# Reading a minibinder's interface with an LprI-like domain

The starting design is a helical minibinder of 94 residues that rests its first and fourth helices against the helices of its target, a lysozyme inhibitor LprI-like N-terminal domain-containing protein from Pseudomonadota.

Target sequence: MNPSPSLLALSLLLVIGTSQAQTQSDLNQSACAELEAADAELHSVYREIRERYRDEALFLDTLKTAQRAWIAFRDAELAALYPAQDKQIEYGSMYPMCECTTLAGLTRERTAQLRGWLDVEEGDGCGGSRRL

Starting binder sequence: SERERRADLQDLEDLGSAAVAIVRRAQGAGAPREAVERFAEAFERLYERARGLEGPELREALRELARLLREAADELLPPGLREMELSRISDIME

Helix 4 supplies most of the interface. Binder Leu81 lies against target Glu99 and Cys100, and binder Met84 nestles among target Leu35, Asp39, Arg74 and Leu103. Salt bridges join binder Arg25 and Arg88 to target Asp75, binder Asp14 to target Arg68, and binder Glu94 to target Arg50.

All structures and outcomes here reflect a computational prediction of the interface rather than an experiment. Each variant mutates the reference, the best binder so far, and is compared with it.

## 1. Asp91Phe and Ile92Asp

What happens when helix 4 takes an aromatic ring at position 91 and an acid at 92?

Result: The predicted effect is strongly negative. Binder Asp91 originally rests on target Tyr46, and binder Ile92 makes a backbone hydrogen bond with target Lys64. The variant cannot be placed reliably, and neither mutation can be blamed separately.

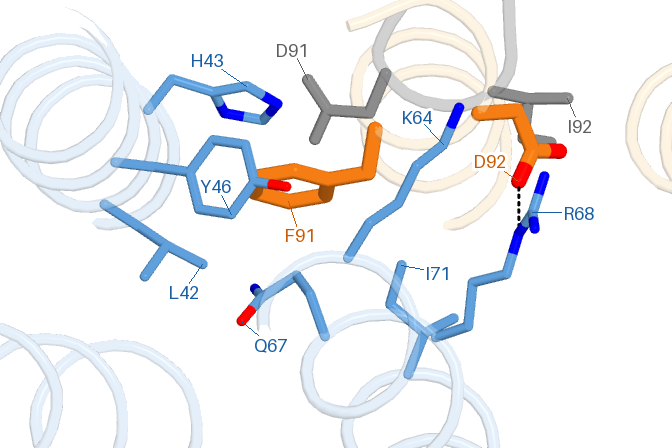
Asp91Phe and Ile92Asp near target Tyr46, Lys64 and Arg68, with old side chains gray, new ones orange and target residues blue. The close-ups each come from a single predicted structure, whose polar contacts are dashed; the discussion ignores those that don't recur across predictions.

## 2. Asp14Glu and Gly80Met

How does a longer acid in helix 1 fare alongside methionine in the loop before helix 4?

Result: The pair has a strongly negative predicted effect. In the reference, binder Asp14 pairs with target Arg68, while binder Gly80 grazes target Cys32, Leu35 and Glu36. No dependable pose emerges, perhaps because the loop needs glycine's flexibility or the longer acid fits poorly.

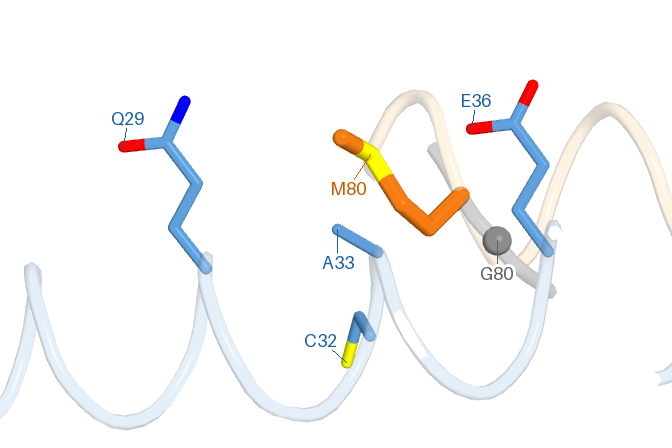
Gly80Met beside target Cys32, Ala33 and Glu36.

## 3. Arg88Glu

What does reversing a charge in helix 4 do?

Result: The predicted effect is negative. Binder residue 88 stays against target Ile71 but switches its salt bridge from target Asp75 to target Arg74, formerly a like-charged neighbor. Binder Ile92 also gains contact with target Arg68. The original bridge appears to be worth more than these gains.

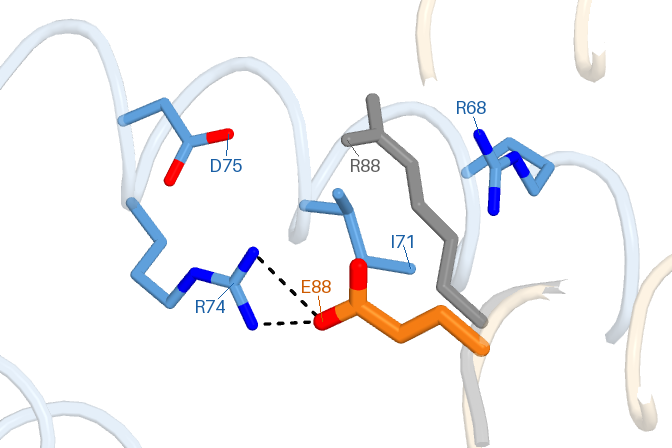
Arg88Glu among target Ile71, Arg74 and Asp75.

## 4. Glu85Tyr and Ser87Asn

How does helix 4 respond to a new ring and a new amide?

Result: Together they have a negative predicted effect. Binder Asn87 keeps serine's hydrogen bond to target Asp39 and reaches target His43, but binder Tyr85 loses glutamate's faint contact with target Arg74. Binder Leu81 also slips off target Glu99, which may contribute.

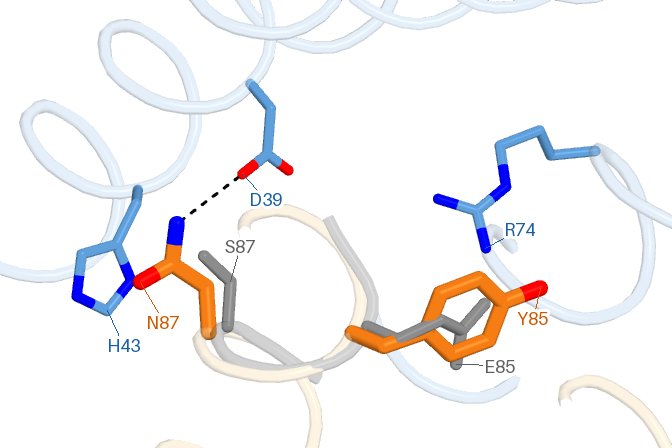
Ser87Asn and Glu85Tyr with target Asp39, His43 and Arg74.

## 5. Arg25Pro

What follows from placing proline in helix 1?

Result: Its predicted effect is negative. Binder Arg25 forms a salt bridge with target Asp75, whereas proline only brushes target Glu99. The cost probably comes from the lost charge pair, proline's tendency to disrupt helices, or both.

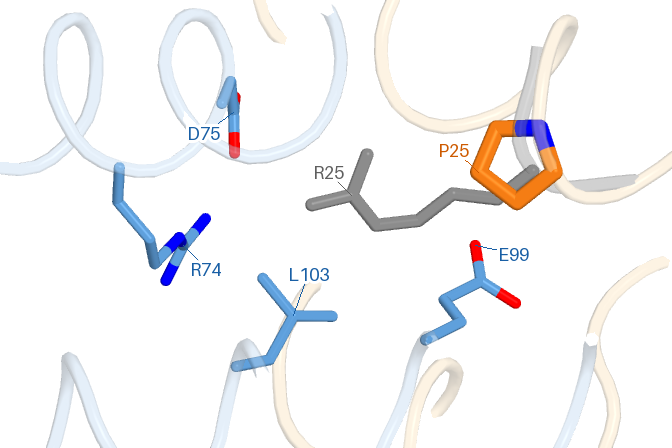
Arg25Pro near target Arg74, Asp75 and Glu99.

## 6. Ser17Asp and Leu81Gln

Does greater polarity at these positions help or hurt?

Result: The effect is predicted to be negative. Binder residue 81 exchanges packing against target Glu99 and Cys100 for a hydrogen bond to that glutamate, and binder Glu85 gains a salt bridge with target Arg74. Binder residue 17 has no lasting contact in either form. Lost nonpolar packing is a plausible cause.

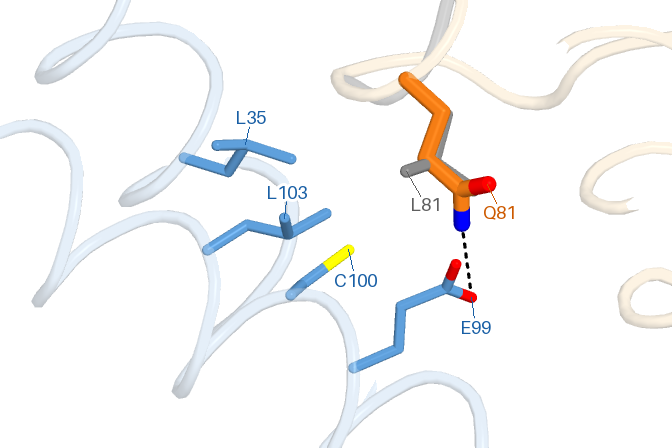
Leu81Gln beside target Leu35, Glu99 and Cys100.

## 7. Gln10Val and Leu81Tyr

What if position 81 becomes aromatic while position 10 becomes nonpolar?

Result: A large negative effect is predicted. Binder Gln10 only skims target Arg68 in the reference, while binder Leu81 sits against target Glu99 and Cys100. Tyrosine may be too bulky there, but the variant has no trustworthy pose to confirm it.

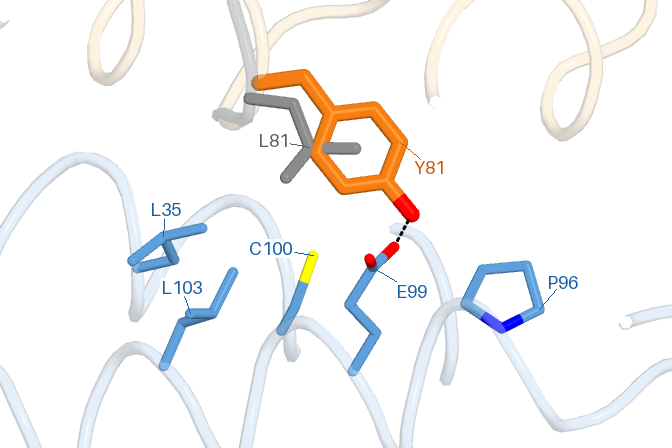
Leu81Tyr with target Pro96, Glu99 and Cys100.

## 8. Leu81Gln

How does glutamine at position 81 fare alone?

Result: Alone, its predicted effect is strongly negative. A hydrogen bond to target Glu99 again replaces leucine's packing, and a new salt bridge from binder Arg3 to target Asp61 does not compensate. The site seems to prefer a nonpolar side chain. Ser17Asp apparently softens the loss in variant 6, though the contacts do not show how.

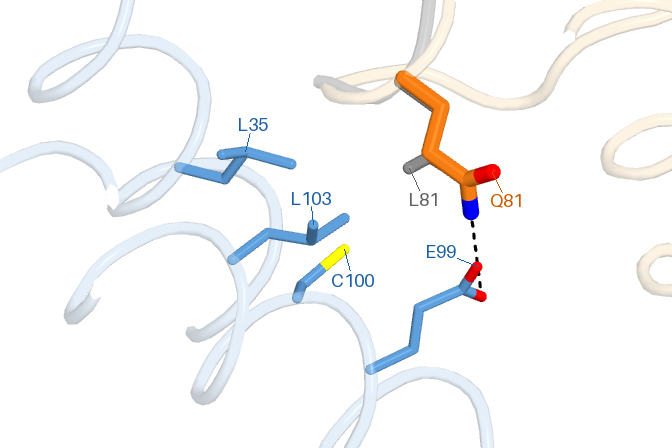
Leu81Gln among target Leu35, Glu99, Cys100 and Leu103.

## 9. Gly80Lys and Glu83Leu

What comes of adding a base to the loop and removing a nearby acid?

Result: The predicted effect is negative, and large. Binder Gly80 and Glu83 both lie by target Glu36, so the mutations might seem to improve the charge match. Yet no reliable placement emerges, possibly because glycine is lost.

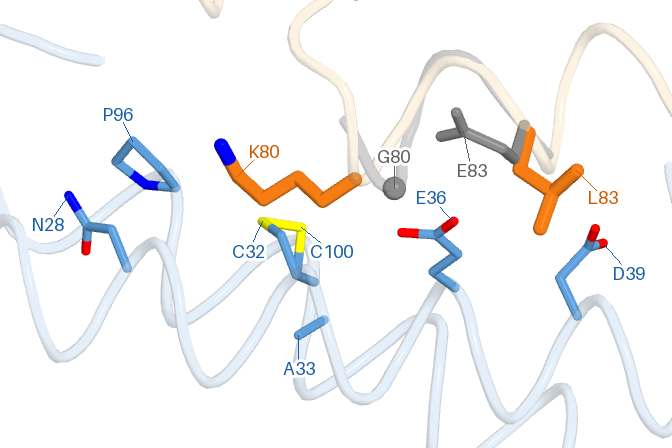
Gly80Lys and Glu83Leu, overlaid on the earlier design's pose, near target Cys32 and Glu36.

## 10. Ser90Asp and Asp91Glu

How do an added acid and a lengthened one affect helix 4?

Result: The predicted effect is positive, and both mutations enter the reference. Binder Glu91 keeps aspartate's packing against target Tyr46 and adds a hydrogen bond to it, while binder Ile92 gains a backbone hydrogen bond with target Arg68. Binder residue 90 has no stable contact before or after. Glutamate's longer reach may help, though it is not tested alone.

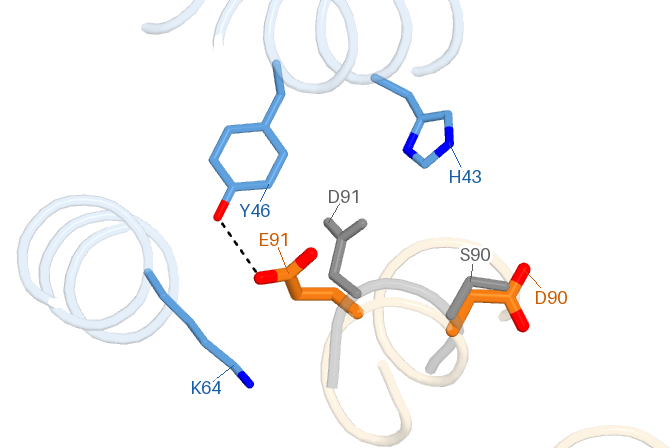
Asp91Glu and Ser90Asp near target His43, Tyr46 and Lys64.

## 11. Gln10Arg and Ser87Asp

What happens when helix 1 gains a base and helix 4 an acid?

Result: This pair has a positive predicted effect and is carried forward. Binder Arg10, like glutamine, only grazes target Arg68. Binder Asp87 meets target His43, but replaces serine's hydrogen bond to target Asp39 with a close approach of like charges. These contacts do not readily explain the gain.

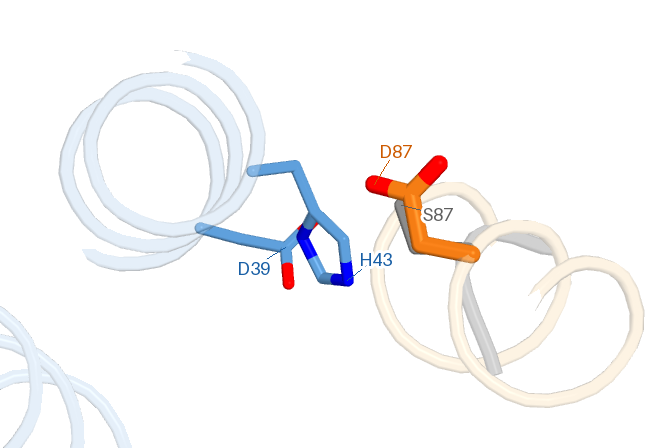
Ser87Asp beside target Asp39 and His43.

## 12. Asp11His and Asp87Phe

What does exchanging these acids for rings do?

Result: The exchange is strongly negative in its predicted effect. Binder Phe87 keeps contact with target His43 and extends to target Leu42 and Tyr46. However, binder residue 11 loses the salt bridge it makes with target Arg68 in the reference, and binder Met84 leaves target Asp39. Those losses may outweigh the added packing.

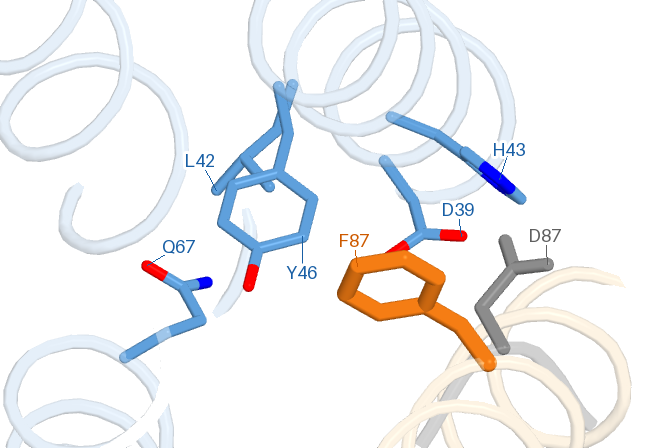
Asp87Phe among target Leu42, His43 and Tyr46.

## 13. Gly80Asn and Glu85Gln

How do amides fare in the loop and helix 4?

Result: Their predicted effect is strongly negative. In the current reference, binder Glu85 pairs with target Arg74 and binder Gly80 skims the surface around target Cys32. Neutralizing the acid or constraining the loop could be responsible, but the variant's pose is too uncertain to tell.

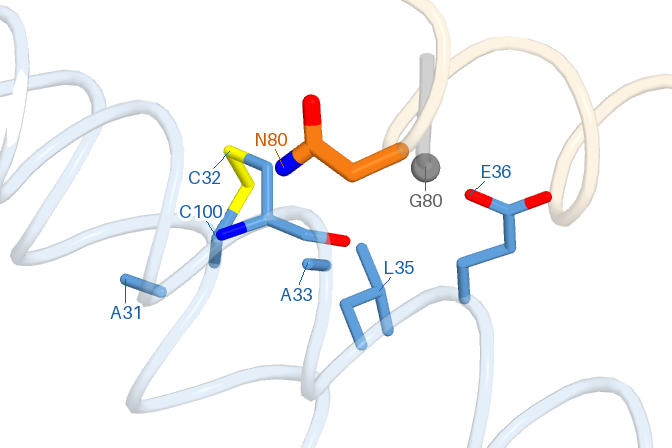
Gly80Asn, superposed on the earlier design's pose, near target Cys32, Leu35 and Glu36.

## 14. Leu81His

How does histidine compare with leucine at this position?

Result: Histidine has a large negative predicted effect. It still lies against target Glu99 and Cys100 and hydrogen bonds to the former, but lacks leucine's contact with target Leu35. Binder Glu91 also loses its hydrogen bond to target Tyr46. A polar bond again seems a poor substitute for aliphatic fit.

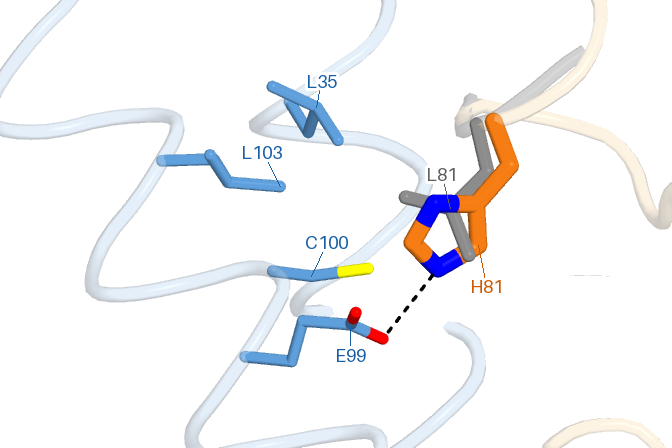
Leu81His with target Leu35, Glu99 and Cys100.

## 15. Glu91Phe

What does phenylalanine at position 91 do by itself?

Result: The predicted effect is positive, and this variant becomes the reference. Binder Phe91 gives up glutamate's hydrogen bond to target Tyr46 but settles against target Tyr46, Lys64, Gln67, Arg68 and Ile71, with a backbone hydrogen bond to that lysine. The ring probably suits the nonpolar parts of these side chains. Target Arg68 also gains packing from binder Arg10 while losing its bridge to binder Asp11. In hindsight, Ile92Asp is the likelier problem in variant 1, although the backgrounds differ.

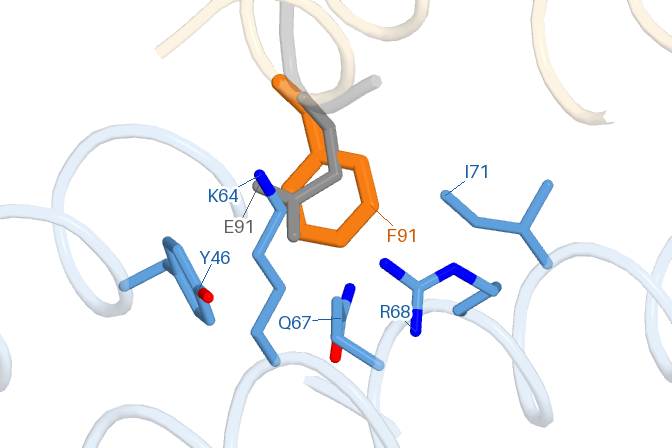
Glu91Phe among target Tyr46, Lys64, Gln67, Arg68 and Ile71.

## 16. Glu83Asn and Asp87Asn

What follows from neutralizing binder acids that face target acids?

Result: The predicted effect is neutral, so the reference stands. Binder Asn83 and Asn87 replace like-charge encounters with hydrogen bonds to target Glu36 and Asp39, respectively. Binder Leu81 loses contact with target Leu35, which may cancel any benefit.

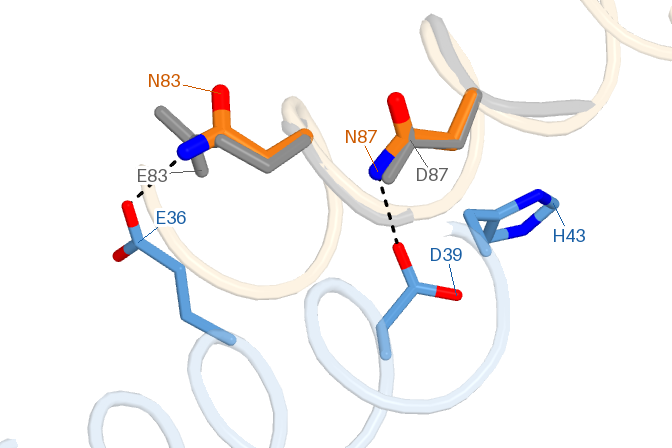
Asp87Asn and Glu83Asn facing target Glu36, Asp39 and His43.

## 17. Pro79Met

What does a longer, flexible side chain do at this loop position?

Result: Essentially no effect is predicted, and the mutation is not kept. Binder Pro79 just brushes target Cys32, whereas methionine lies against target Ala33 and Glu36. Extra contact at this edge seems to add little.

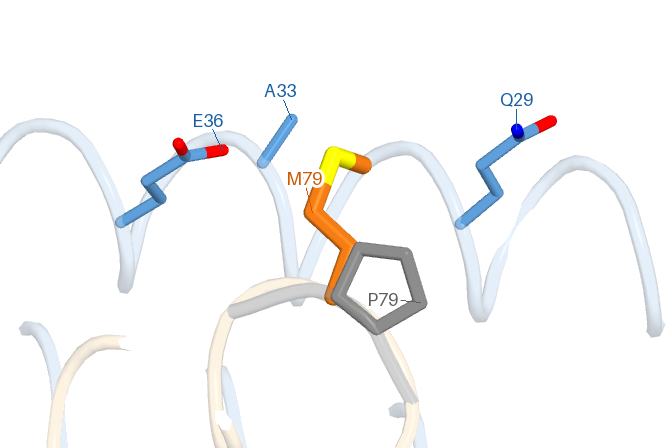
Pro79Met near target Gln29, Ala33 and Glu36.

## 18. Gly80Phe and Asp90Trp

How does the interface respond to a pair of large aromatic residues?

Result: The predicted effect is strongly negative. Binder Phe80 reaches target Glu99 and Leu103, away from glycine's neighbors, and binder residue 90, previously unengaged, meets target His43 and Tyr46. The binder shifts, and its Arg25 loses a salt bridge with target Glu99 while its Arg10 leaves target Arg68. The rings may fit only by displacing a better arrangement.

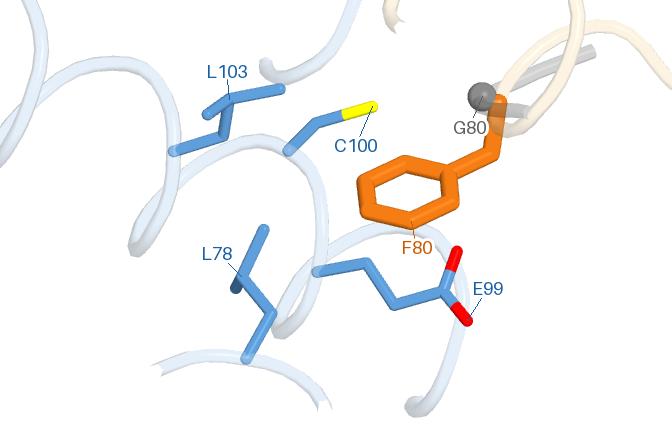
Gly80Phe near target Glu99 and Leu103, with the old binder overlaid on the new pose.

## 19. Leu81Phe and Glu94Tyr

What happens with aromatic rings at position 81 and the binder's C terminus?

Result: A strongly negative effect is predicted. Binder Phe81 keeps leucine's partners, but binder Tyr94 trades a salt bridge with target Arg50 for a backbone hydrogen bond. Binder Arg25 loses its bridge to target Asp75, although binder Asp11 gains bridges to target Lys64 and Arg68. Either added bulk or the rearranged charge pairs could explain the decline.

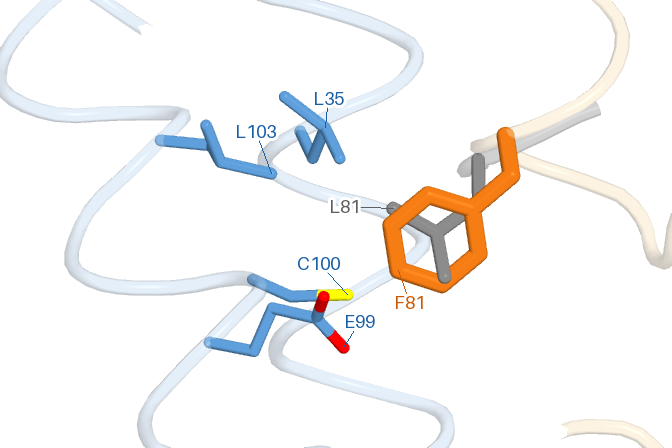
Leu81Phe among target Leu35, Glu99, Cys100 and Leu103.

## The best design and what this target wants

Variant 15 is the best overall, with a predicted interface far better than the starting one. It carries Gln10Arg, Ser87Asp, Ser90Asp and Asp91Phe, the last reached by way of glutamate.

Final binder sequence: SERERRADLRDLEDLGSAAVAIVRRAQGAGAPREAVERFAEAFERLYERARGLEGPELREALRELARLLREAADELLPPGLREMELDRIDFIME

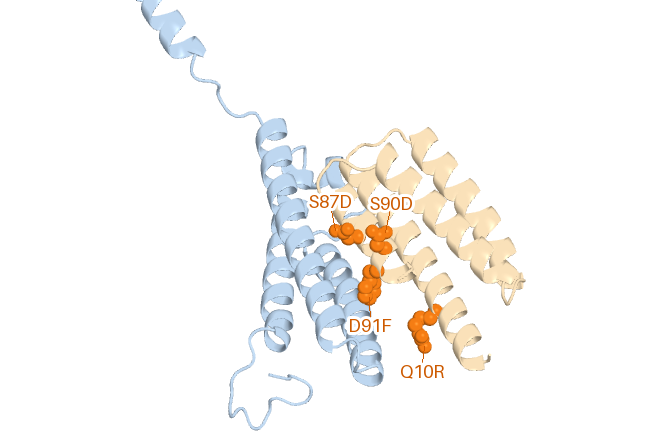
The whole final complex, with the target pale blue, the binder pale orange and side chains that differ from the start as orange spheres.

The predictions favor nonpolar anchors along binder helix 4: leucine at 81 against target Leu35, Glu99 and Cys100, and phenylalanine at 91 between target Tyr46 and Ile71. Binder Met84 also packs broadly, though no variant tests it. Around these anchors, the favored design keeps binder Arg25 and Arg88 paired with target Asp75, and binder Asp14 and Glu94 paired with target Arg68 and Arg50, respectively. Binder positions 83 and 87 accept acids or asparagines about equally when changed together.

The predictions disfavor polar residues at binder position 81, proline at 25 and charge reversal at 88. Aromatics at 81, aspartate at 92 and replacements of binder Gly80 also look risky, though each appears only alongside another mutation. Across these variants, new contacts seldom improve the predicted interface when they come at the expense of the packing around the anchors.